The target was cell division protein ZapC: MESESHWLWLFNTESGKLSVKLSDTDVFDTPYKPSQLVNIHFNEQMMDIEDATTFQIVSETLEAYPADKMPCAPQNAALNATAWCRFGRPQMPQSWHFQKSDISEWPLERRLCELNSGFDQGLFLILDTDDEFATCLLLSEGMQLSAIKSLRQYHVIKVTLNRLLPATVDLALSAQSNWGQQLA

The starting binder was an antibody Fv, its heavy chain (HC) and light chain (LC) each numbered sequentially: VH: QVQLVQSGAEVKKPGASVKLSCKASGYTFTEYYINWVRQAPGKGLEWIARIYPGSGSTYYNEKFKGRATLTADKSTSTAYMQLSSLRSEDTAVYFCARDTPAYWLYGYFDYWGQGTTVTVSS VL: DIVMTQSPSSLSASVGDRVTITCKASQGISSYVAWYQQKPGKAPKALIYSASTLQSGVPDRFTGSGSGTDFTLTISSLQPEDFADYFCQQHNSYPLTFGGGTKVEIK

In silico complex, binder last:
């Protein structure tokens, strides 16, 4: 059994938000309320092995990036990503907030993207893709979508693939890899 | 109990098409991916494509794009693969396999059907 | 396409032996490796995913390890039912690709 299997899903009684009990004294709050979630008929529920494995892989993926290039702690992003993967309600696409790109296909291994609303450009973790859509979790601290609407950190939005932009952190690493290829 | 039951063996001539079925039971059919993998005699495994029965979304290995077509019938919990323009090198056992529903973990096949042998000979 | 190079292609072992099978990816795949067992005339059976996570119902004598490009499946004490073919598979990117297999035979 993995050590993270002692973590529990629950709802914070004051905020009503989905939370993870990490220890007797530590509770991590997600931003997600019951109206955003499904399969939530429990008081407390153990994190299963799939949850723990998802958390670990997301954490490791984000930890590979330089900490000063990331707008959030990898573990916090991974806890929120795991929560949405487990309990998130399927969403209707909301692509109209974002400018189109030239992208028509998105490689599976590219787990970060950026979206541009015309007001802001934010960094997102991709939670799911298919041949038409991507489900994206905001890693940036916030993102203005319109004159009157914003998206808060760790909130999730679904868009068509032609709204995705390559993440700036990935473009910088690709430029460095040309230099590194000469050393291999 | 998760179970994937596949259609029976097929013998085809070159140029023909075949349509294989994979009936799922013991889980919610629309919540898991179904993948198709083949194994030629004495050879390794080769991934063909996958479908998400909940939406009908598909993804094909480029080698099979244009020849393979995946469909799913939610009312019977059955996935189908049609392979056209058959050649002798398409002789293989064709498996369907269930993919875990977690995006960050998918591409891993936790349950497999028993396989369907397709023989292509003149 | 990511090439998975599996070794050895075959090995002979006795019941109780410790068996090690390796798999090398042609590029970094983090921990996105699965391992399968296949007996003659049967479908593959899932053993390990995400390099080291044991599938439910699989005995704990099976362990997986590795990250990046080099991965290992270990059977700590071979049992009679463990004589089979074993395949690694990467699930990092499409197309999904498999190693060439390792036949584990009785000595």
């Amino acid at each position: 059994m993995e050590s993270e299997s002692h973590w529990l899903w629950l709802f914070n009684t004051e905020s009503g938000k989905l939370s993870v009990k990490l220890s007797d004294t530590d509770v991590f709050d997600t931003p997600y309320k019951p109206s955003q979630l499904v399969n939530i008929h429990f008081n407390e529920q153990m994190m299963d092995i799939e949850d723990a494995t998802t958390f670990q892989i997301v954490s490791e993926t984000l930890e590979a990036y330089p900490a000063d290039k990331m707008p959030c702690a990898p573990q916090n992003a991974a806890l929120n990503a795991t929560a949405w993967c487990r309990f998130g309600r399927p969403q209707m696409p909301q692509s109209w907030h974002f400018q189109k790109s030239d992208i028509s296909e998105w490689p599976l291994e590219r787990r970060l993207c950026e979206l541009n609303s015309g007001f802001d450009q934010g960094l997102f973790l991709i939670l799911d893709t298919d041949d038409e859509f991507a489900t994206c979790l905001l890693l940036s601290e916030g993102m203005q979508l319109s004159a009157i609407k914003s998206l808060r950190q760790y909130h999730v939005i679904k868009v068509t693939l032609n709204r995705l932009l390559p993440a700036t952190v990935d473009l910088a690493l690709s430029a460095q890899s040309n230099w590194g290829q000469q050393l291999a | 109990q998760v179970q994937l039951v596949q259609s029976g063996a097929e013998v085809k001539k070159p140029g023909a098409s075949v349509k294989l079925s994979c009936k799922a039971s013991g889980y919610t059919f629309t919540e898991y991916y179904i993948n198709w993998v083949r194994q030629a005699p004495g050879k390794g495994l080769e991934w063909i494509a996958r479908i998400y029965p909940g939406s009908g979304s598909t993804y094909y290995n480029e080698k099979f794009k244009g020849r393979a077509t995946l469909t799913a019938d939610k009312s019977t919990s059955t996935a189908y693969m049609q392979l056209s323009s058959l050649r002798s090198e398409d002789t293989a056992v064709y498996f369907c396999a269930r993919d875990t529903p977690a995006y960050w973990l998918y591409g891993y096949f936790d349950y497999w059907g028993q396989g369907t042998t397709v023989t292509v000979s003149s | 396409d990511i090439v998975m190079t599996q070794s050895p292609s075959s090995l002979s072992a006795s019941v109780g032996d410790r068996v090690t099978i390796t798999c090398k990816a042609s590029q970094g795949i983090s921990s996105y490796v699965a391992w399968y067992q296949q007996k003659p005339g049967k479908a593959p059976k899932a053993l390990i995913y995400s390099a080291s996570t044991l599938q439910s119902g699989v005995p704990d004598r099976f362990t997986g390890s590795g990250s990046g490009t080099d991965f290992t499946l270990t059977i700590s004490s071979l049992q009679p039912e463990d004589f089979a073919d074993y395949f690694c598979q990467q699930h990092n990117s499409y197309p999904l690709t498999f190693g060439g297999g390792t036949k584990v035979e009785i000595k």

All structures and binding outcomes here are computer predictions, not measurements.

## Design 1: Both CDR3 loops

With HC Tyr106Lys + LC His91Tyr + LC Ser93Arg, predicted affinity was as poor as that of the starting antibody. Neither could be placed reliably on ZapC, so there were no contacts to compare. The starting antibody remained the incumbent, the best design so far.

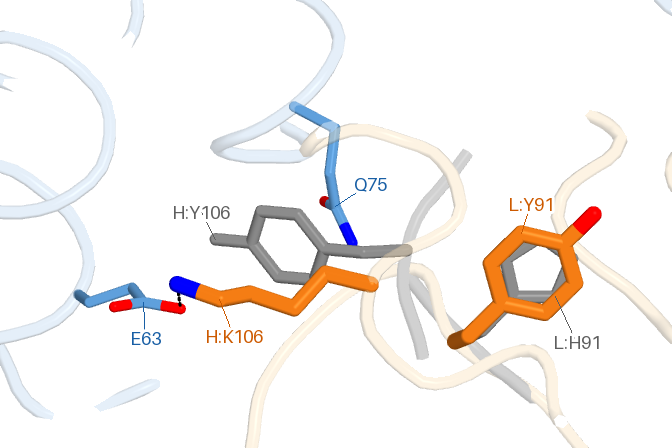
HC Tyr106Lys + LC His91Tyr, with the old binder overlaid on the new pose, old side chains in gray, new ones in orange, and ZapC Glu63 and Gln75 in blue. Each close-up shows one of several predicted models, with close polar atoms joined by dashes; the text counts only contacts that most of the models share.

## Design 2: Methionine and asparagine

The HC Trp104Met + LC Ser93Asn variant's affinity was estimated to be as low as the incumbent's. Trading a rigid ring for a flexible chain, alongside a small polar change, still gave no dependable binding mode. Neither substitution was kept.

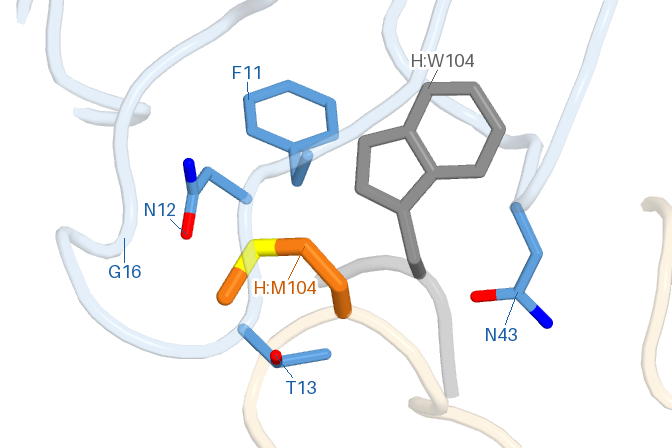
HC Trp104Met near ZapC Phe11, Asn12 and Thr13, with the old binder overlaid on the new pose.

## Design 3: Two positions in CDR-H3

For HC Pro101Tyr + HC Tyr106Lys, predicted binding improved greatly, making this the incumbent. The antibody now had a defined pose, in which HC Lys106 rested against ZapC Leu108, as lysine's long hydrocarbon stem allows. HC Tyr101 made no consistent target contact. Removing proline may have changed the loop's shape, but the two substitutions' effects could not be separated.

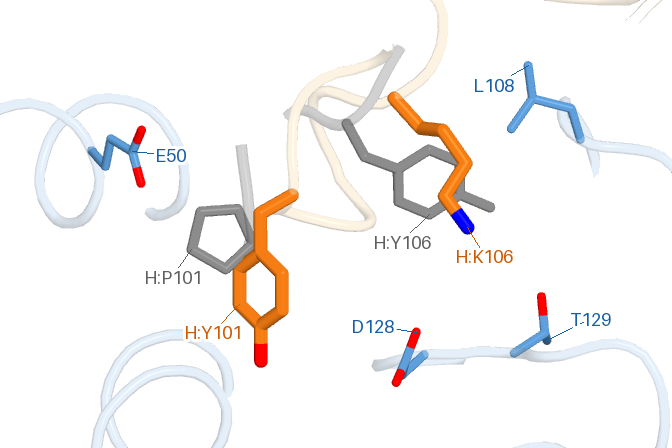
HC Pro101Tyr + HC Tyr106Lys with ZapC Glu50, Leu108, Asp128 and Thr129.

## Design 4: Arginine in CDR-H2

The affinity prediction for HC Ser55Arg was a steep decline from the incumbent. The serine had hydrogen-bonded to ZapC Asp131, and with arginine the antibody lost its defined pose. The longer side chain may not have fitted among its existing neighbors. Design 3 stayed.

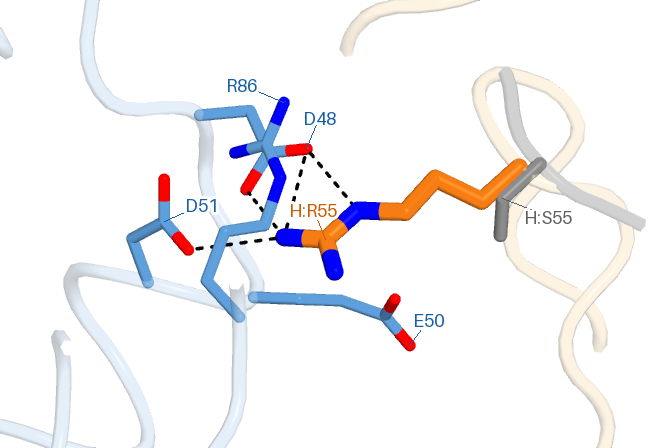
HC Ser55Arg near ZapC Asp48, Glu50, Asp51 and Arg86, with the old binder overlaid on the new pose.

## Design 5: Two positions in CDR-H2

After HC Tyr52Asn + HC Ser55Arg, modelled binding was far stronger, and this became the incumbent. HC Tyr52 had only grazed ZapC Asp131, whereas asparagine hydrogen-bonded to the backbone of ZapC Asp130. In place of serine's bond to Asp131, HC Arg55 bonded to that same backbone, formed salt bridges with ZapC Asp130 and Glu132, and lay against ZapC Phe133.

Elsewhere, HC Trp104 lost a hydrogen bond to the ZapC Ile126 backbone, and HC Lys106 left ZapC Leu108. Only HC Tyr52Asn distinguished this from design 4, so the smaller neighbor plausibly let arginine reach the acidic patch.

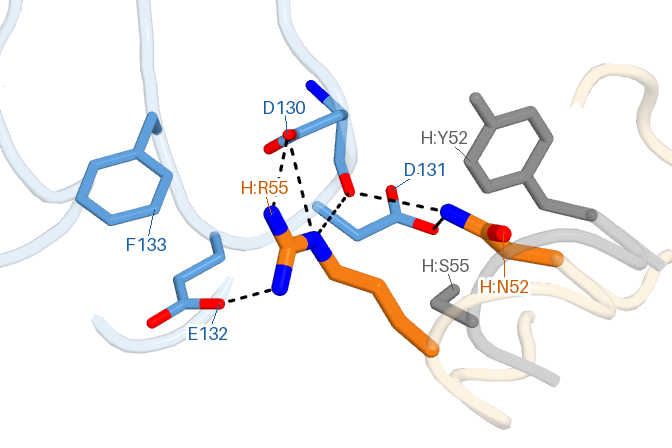
HC Tyr52Asn + HC Ser55Arg with ZapC Asp130, Asp131, Glu132 and Phe133.

## Design 6: CDR-H2 and both CDR3 loops

HC Arg55Tyr + HC Tyr59His + HC Tyr103Asn + LC Ser93Arg + LC Tyr94Phe was predicted to weaken binding severely, and no reliable pose remained. Tyrosine could not reproduce the salt bridges of HC Arg55, and HC 103 lost a ring that had covered ZapC Ile126 through Thr129. HC Tyr59 had brushed ZapC Glu105, while LC Ser93 and Tyr94 had met ZapC Glu109 and Leu108, respectively. No single substitution could be blamed, and none was kept.

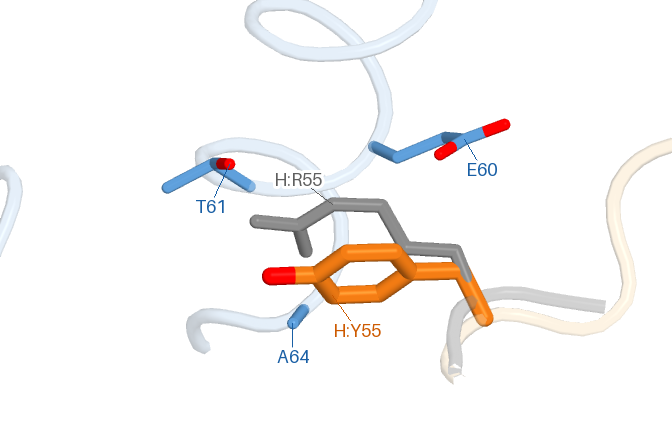
HC Arg55Tyr near ZapC Glu60, Thr61 and Ala64, with the old binder overlaid on the new pose.

## Design 7: CDR-H2 and the LC loops

With HC Arg55Val + LC Ser30Gln + LC Ser50Phe + LC Leu96Tyr, predicted affinity fell far below the incumbent's. Again the salt-bridging arginine was gone and the pose was uncertain. The three LC residues had only skimmed ZapC: Ser30 at Glu60 and Thr61, Ser50 at Thr53 and Ile57, and Leu96 at Leu108. Their larger replacements may have crowded the interface. Design 5 stayed.

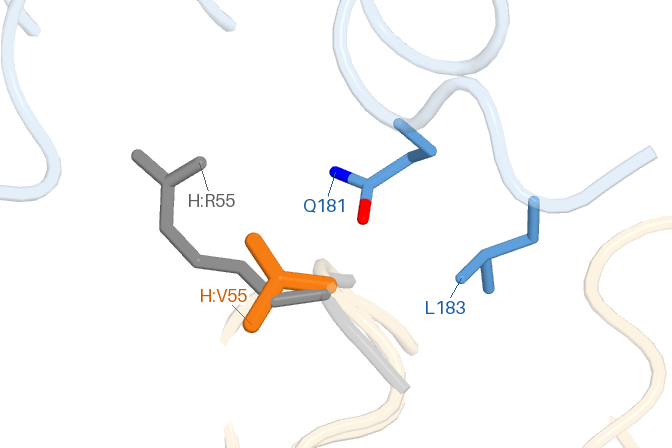
HC Arg55Val near ZapC Gln181 and Leu183, with the old binder overlaid on the new pose.

## Design 8: HC reversions, LC substitutions

The affinity of HC Asn52Tyr + HC Arg55Ser + HC Tyr101Pro + LC Ser50Ala + LC Tyr94Trp was estimated to be higher than that of the incumbent, which it replaced. Tyr106Lys was now the only HC change from the start.

The restored HC Tyr52 and Ser55 had no steady hold on ZapC, and HC Pro101 just reached ZapC Asp128. LC Ala50 lightly touched ZapC Thr53 and Ile57, and LC Trp94 sat against ZapC Leu108, much like their predecessors. HC Arg50 lost its salt bridge to ZapC Asp131, and LC Tyr32 and Asn92 lost hydrogen bonds.

The gains came in CDR-H3. HC Tyr103 added packing against ZapC Leu108 and a hydrogen bond from its own backbone to ZapC Arg111, while HC Trp104 recovered its bond to ZapC Ile126. A better-seated loop may have outweighed the losses.

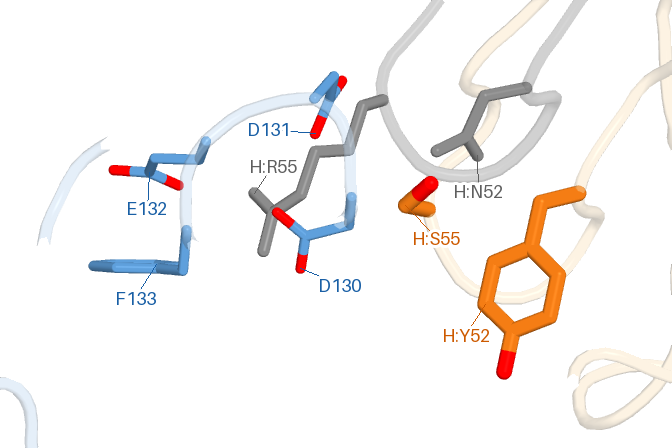
HC Asn52Tyr + HC Arg55Ser with ZapC Asp130, Asp131, Glu132 and Phe133.

## Design 9: Phenylalanine at HC 104

For HC Trp104Phe + LC Ala50Ser + LC Trp94Tyr, predicted binding suffered badly, leaving design 8 in place. HC Trp104 had nestled among ZapC Ile57, Val58, Thr61, Arg111 and Leu125. Phenylalanine kept much of that packing but lacked the ring NH needed to bond to the ZapC Ile126 backbone. Its neighbor HC Tyr103 also lost its hydrogen bond and some packing.

LC Tyr94 stayed on ZapC Leu108, and new hydrogen bonds linked LC Ser50 to ZapC Gln56 and HC Tyr33 to ZapC Thr129 and Asp131. These apparently could not make up for the disturbed CDR-H3.

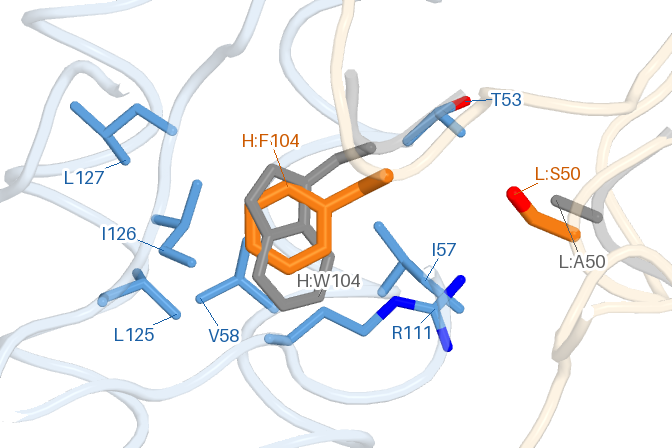
HC Trp104Phe + LC Ala50Ser with ZapC Thr53, Ile57, Val58, Arg111 and Leu125 through Leu127.

## Design 10: Glycine at HC 102

Computed affinity for HC Ala102Gly + LC Ala50Ser + LC Trp94Tyr showed a decline, so the incumbent held. Neither residue at HC 102 consistently met ZapC, and the LC positions kept their partners, but HC Tyr103 lost its backbone bond to ZapC Arg111. Glycine may have loosened the loop, although the LC reversions could also have been responsible.

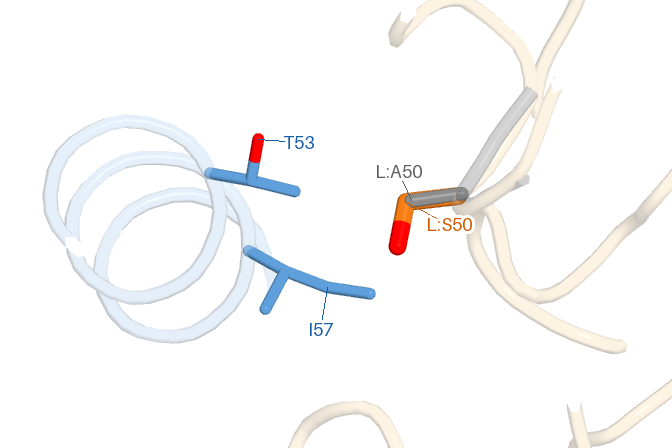
LC Ala50Ser beside ZapC Thr53 and Ile57.

## Design 11: Leucine at HC 100

After HC Thr100Leu + LC Ala50Ser + LC Trp94Tyr, modelled binding was reduced, and the design was dropped. HC 100 had no stable target contact before or after, and the LC positions changed little. However, HC Tyr103 and Trp104 both lost their hydrogen bonds to ZapC. New ones from HC Lys106, LC Tyr32 and LC Asn92 did not appear to compensate, suggesting that where a hydrogen bond sat mattered.

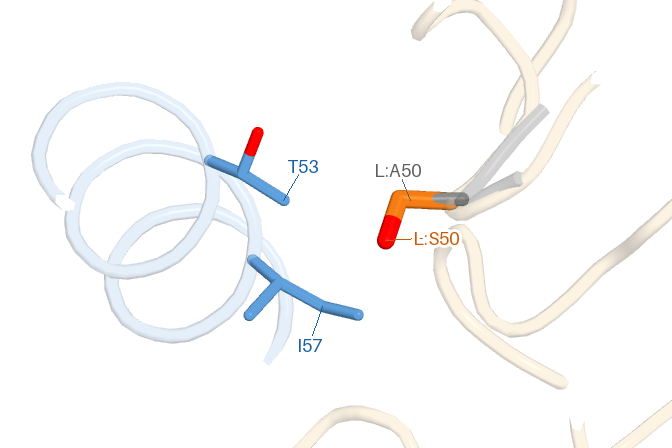
LC Ala50Ser with ZapC Thr53 and Ile57.

## Design 12: Aspartate at HC 107

HC Gly107Asp + LC Ala50Ser + LC Trp94Tyr was predicted to weaken binding sharply. The LC positions kept their partners, but aspartate brushed ZapC Leu108, where glycine had made no steady contact. HC Tyr103 and Lys106 both came away from that leucine, and HC Trp104 exchanged ZapC Ile57 for Leu127. A charge beside this hydrophobic patch probably disrupted the packing. Design 8 remained the incumbent.

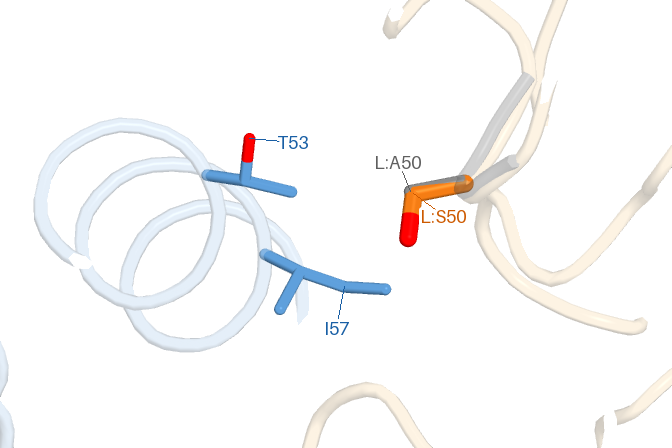
ZapC Thr53 and Ile57 alongside LC Ala50Ser.

## Design 13: CDR-L2 and CDR-L3

With LC Ala50Val + LC Asn92Tyr + LC Trp94Tyr, predicted affinity increased, giving a new incumbent. Valine packed against ZapC Thr53 and Ile57, a helical surface that alanine had hardly reached. LC Tyr92 lay against ZapC Glu109, replacing asparagine's glancing contacts with that loop, and LC Tyr94 kept the contact with ZapC Leu108. Although LC Tyr49 lost its packing with ZapC Thr53, the closer fit at LC 50, LC 92 or both likely explained the gain.

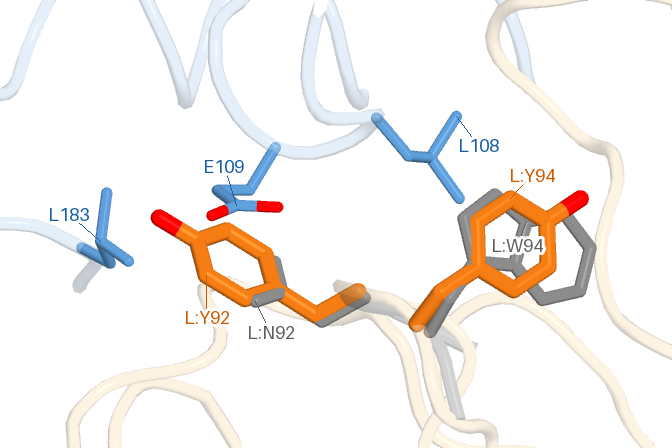
LC Asn92Tyr + LC Trp94Tyr with ZapC Leu108, Glu109 and Leu183.

## Design 14: Tyrosine at LC 53

The LC Val50Ala + LC Thr53Tyr + LC Tyr92Asn variant's affinity was estimated to be far lower than the incumbent's. LC Thr53 had rested on ZapC Ile49 and hydrogen-bonded to ZapC's own Thr53, whereas tyrosine met ZapC Gln56 instead. LC Ala50 retained only ZapC Ile57, and LC Asn92 made a backbone-to-backbone bond with ZapC Glu109.

The pose shifted, costing HC Trp104 its bond to ZapC Ile126 and HC Leu105 its contact with ZapC Glu50. The bulky tyrosine may have forced that move, though it was not tested alone. Design 13 stayed.

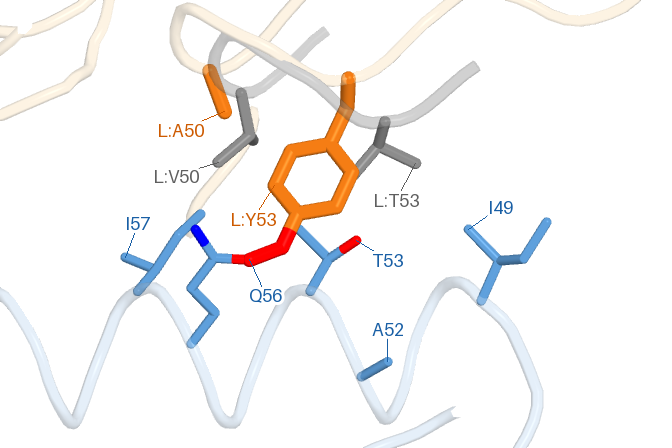
LC Val50Ala + LC Thr53Tyr with ZapC Ile49, Ala52, Thr53, Gln56 and Ile57.

## Design 15: CDR-H3 and CDR-L1

For HC Tyr103Asp + LC Ser31Tyr, predicted binding deteriorated greatly, and the incumbent was kept. No trustworthy pose emerged. HC Tyr103 had spanned ZapC Leu108, Arg111 and Ile126 through Thr129. Aspartate was probably too small for that surface and may have been repelled by ZapC Asp128. The other substitution removed a serine that had hydrogen-bonded to ZapC Glu60, so either could have contributed.

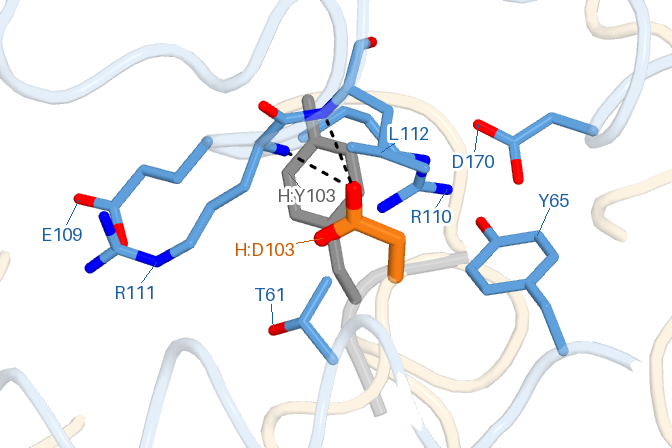
HC Tyr103Asp near ZapC Thr61, Tyr65 and Glu109 through Leu112, with the old binder overlaid on the new pose.

## What the predictions favored

Design 13 was the best overall, with far stronger predicted binding than the start and a confidently modelled interface. It differed from the start only by HC Tyr106Lys + LC Ser50Val + LC Asn92Tyr.

Its sequence was: VH: QVQLVQSGAEVKKPGASVKLSCKASGYTFTEYYINWVRQAPGKGLEWIARIYPGSGSTYYNEKFKGRATLTADKSTSTAYMQLSSLRSEDTAVYFCARDTPAYWLKGYFDYWGQGTTVTVSS VL: DIVMTQSPSSLSASVGDRVTITCKASQGISSYVAWYQQKPGKAPKALIYVASTLQSGVPDRFTGSGSGTDFTLTISSLQPEDFADYFCQQHYSYPLTFGGGTKVEIK

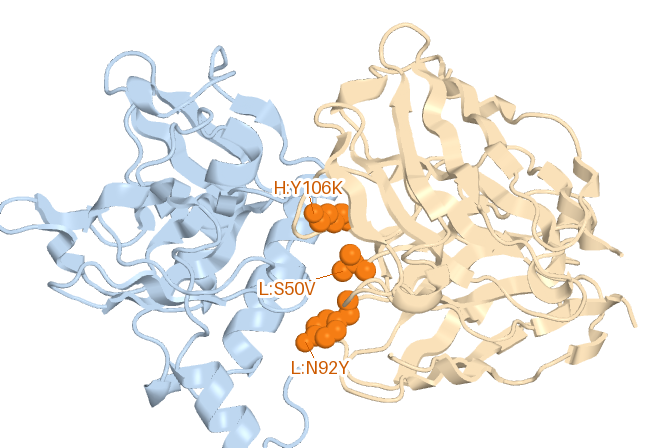
The final complex, with ZapC in pale blue, the antibody in pale orange and side chains that differ from the start as orange spheres.

The predictions favored an interface centered on two CDR-H3 aromatics. Tyrosine at HC 103 covered the ZapC strand from Ile126 to Thr129. Tryptophan at HC 104 packed between that strand and the helix bearing Ile57, while donating a hydrogen bond to the Ile126 backbone. Beside them, HC Leu105 met the helix and HC Lys106 met ZapC Leu108. Every design with a defined pose carried that lysine, though it did not guarantee one.

Around this core, the favored LC offered a compact hydrophobic Val50 and small hydroxyl-bearing Ser31 and Thr53 to the ZapC helix. LC Tyr32 reached both ZapC Ile57 and Arg111, and LC Tyr92, Ser93 and Tyr94 covered ZapC Leu108 and Glu109. In CDR-H2, HC Arg50 and Ser57 gave ZapC Asp131 a salt bridge and a hydrogen bond. Arginine at HC 55 was favored only alongside HC Asn52, and proved dispensable.

The changes to avoid, mostly inferred from combined substitutions, were shrinking either central aromatic, placing aspartate at HC 103 or 107, and putting a bulky ring at LC 50 or 53. Extra polar contacts elsewhere generally did not rescue predicted binding once CDR-H3 lost its fit.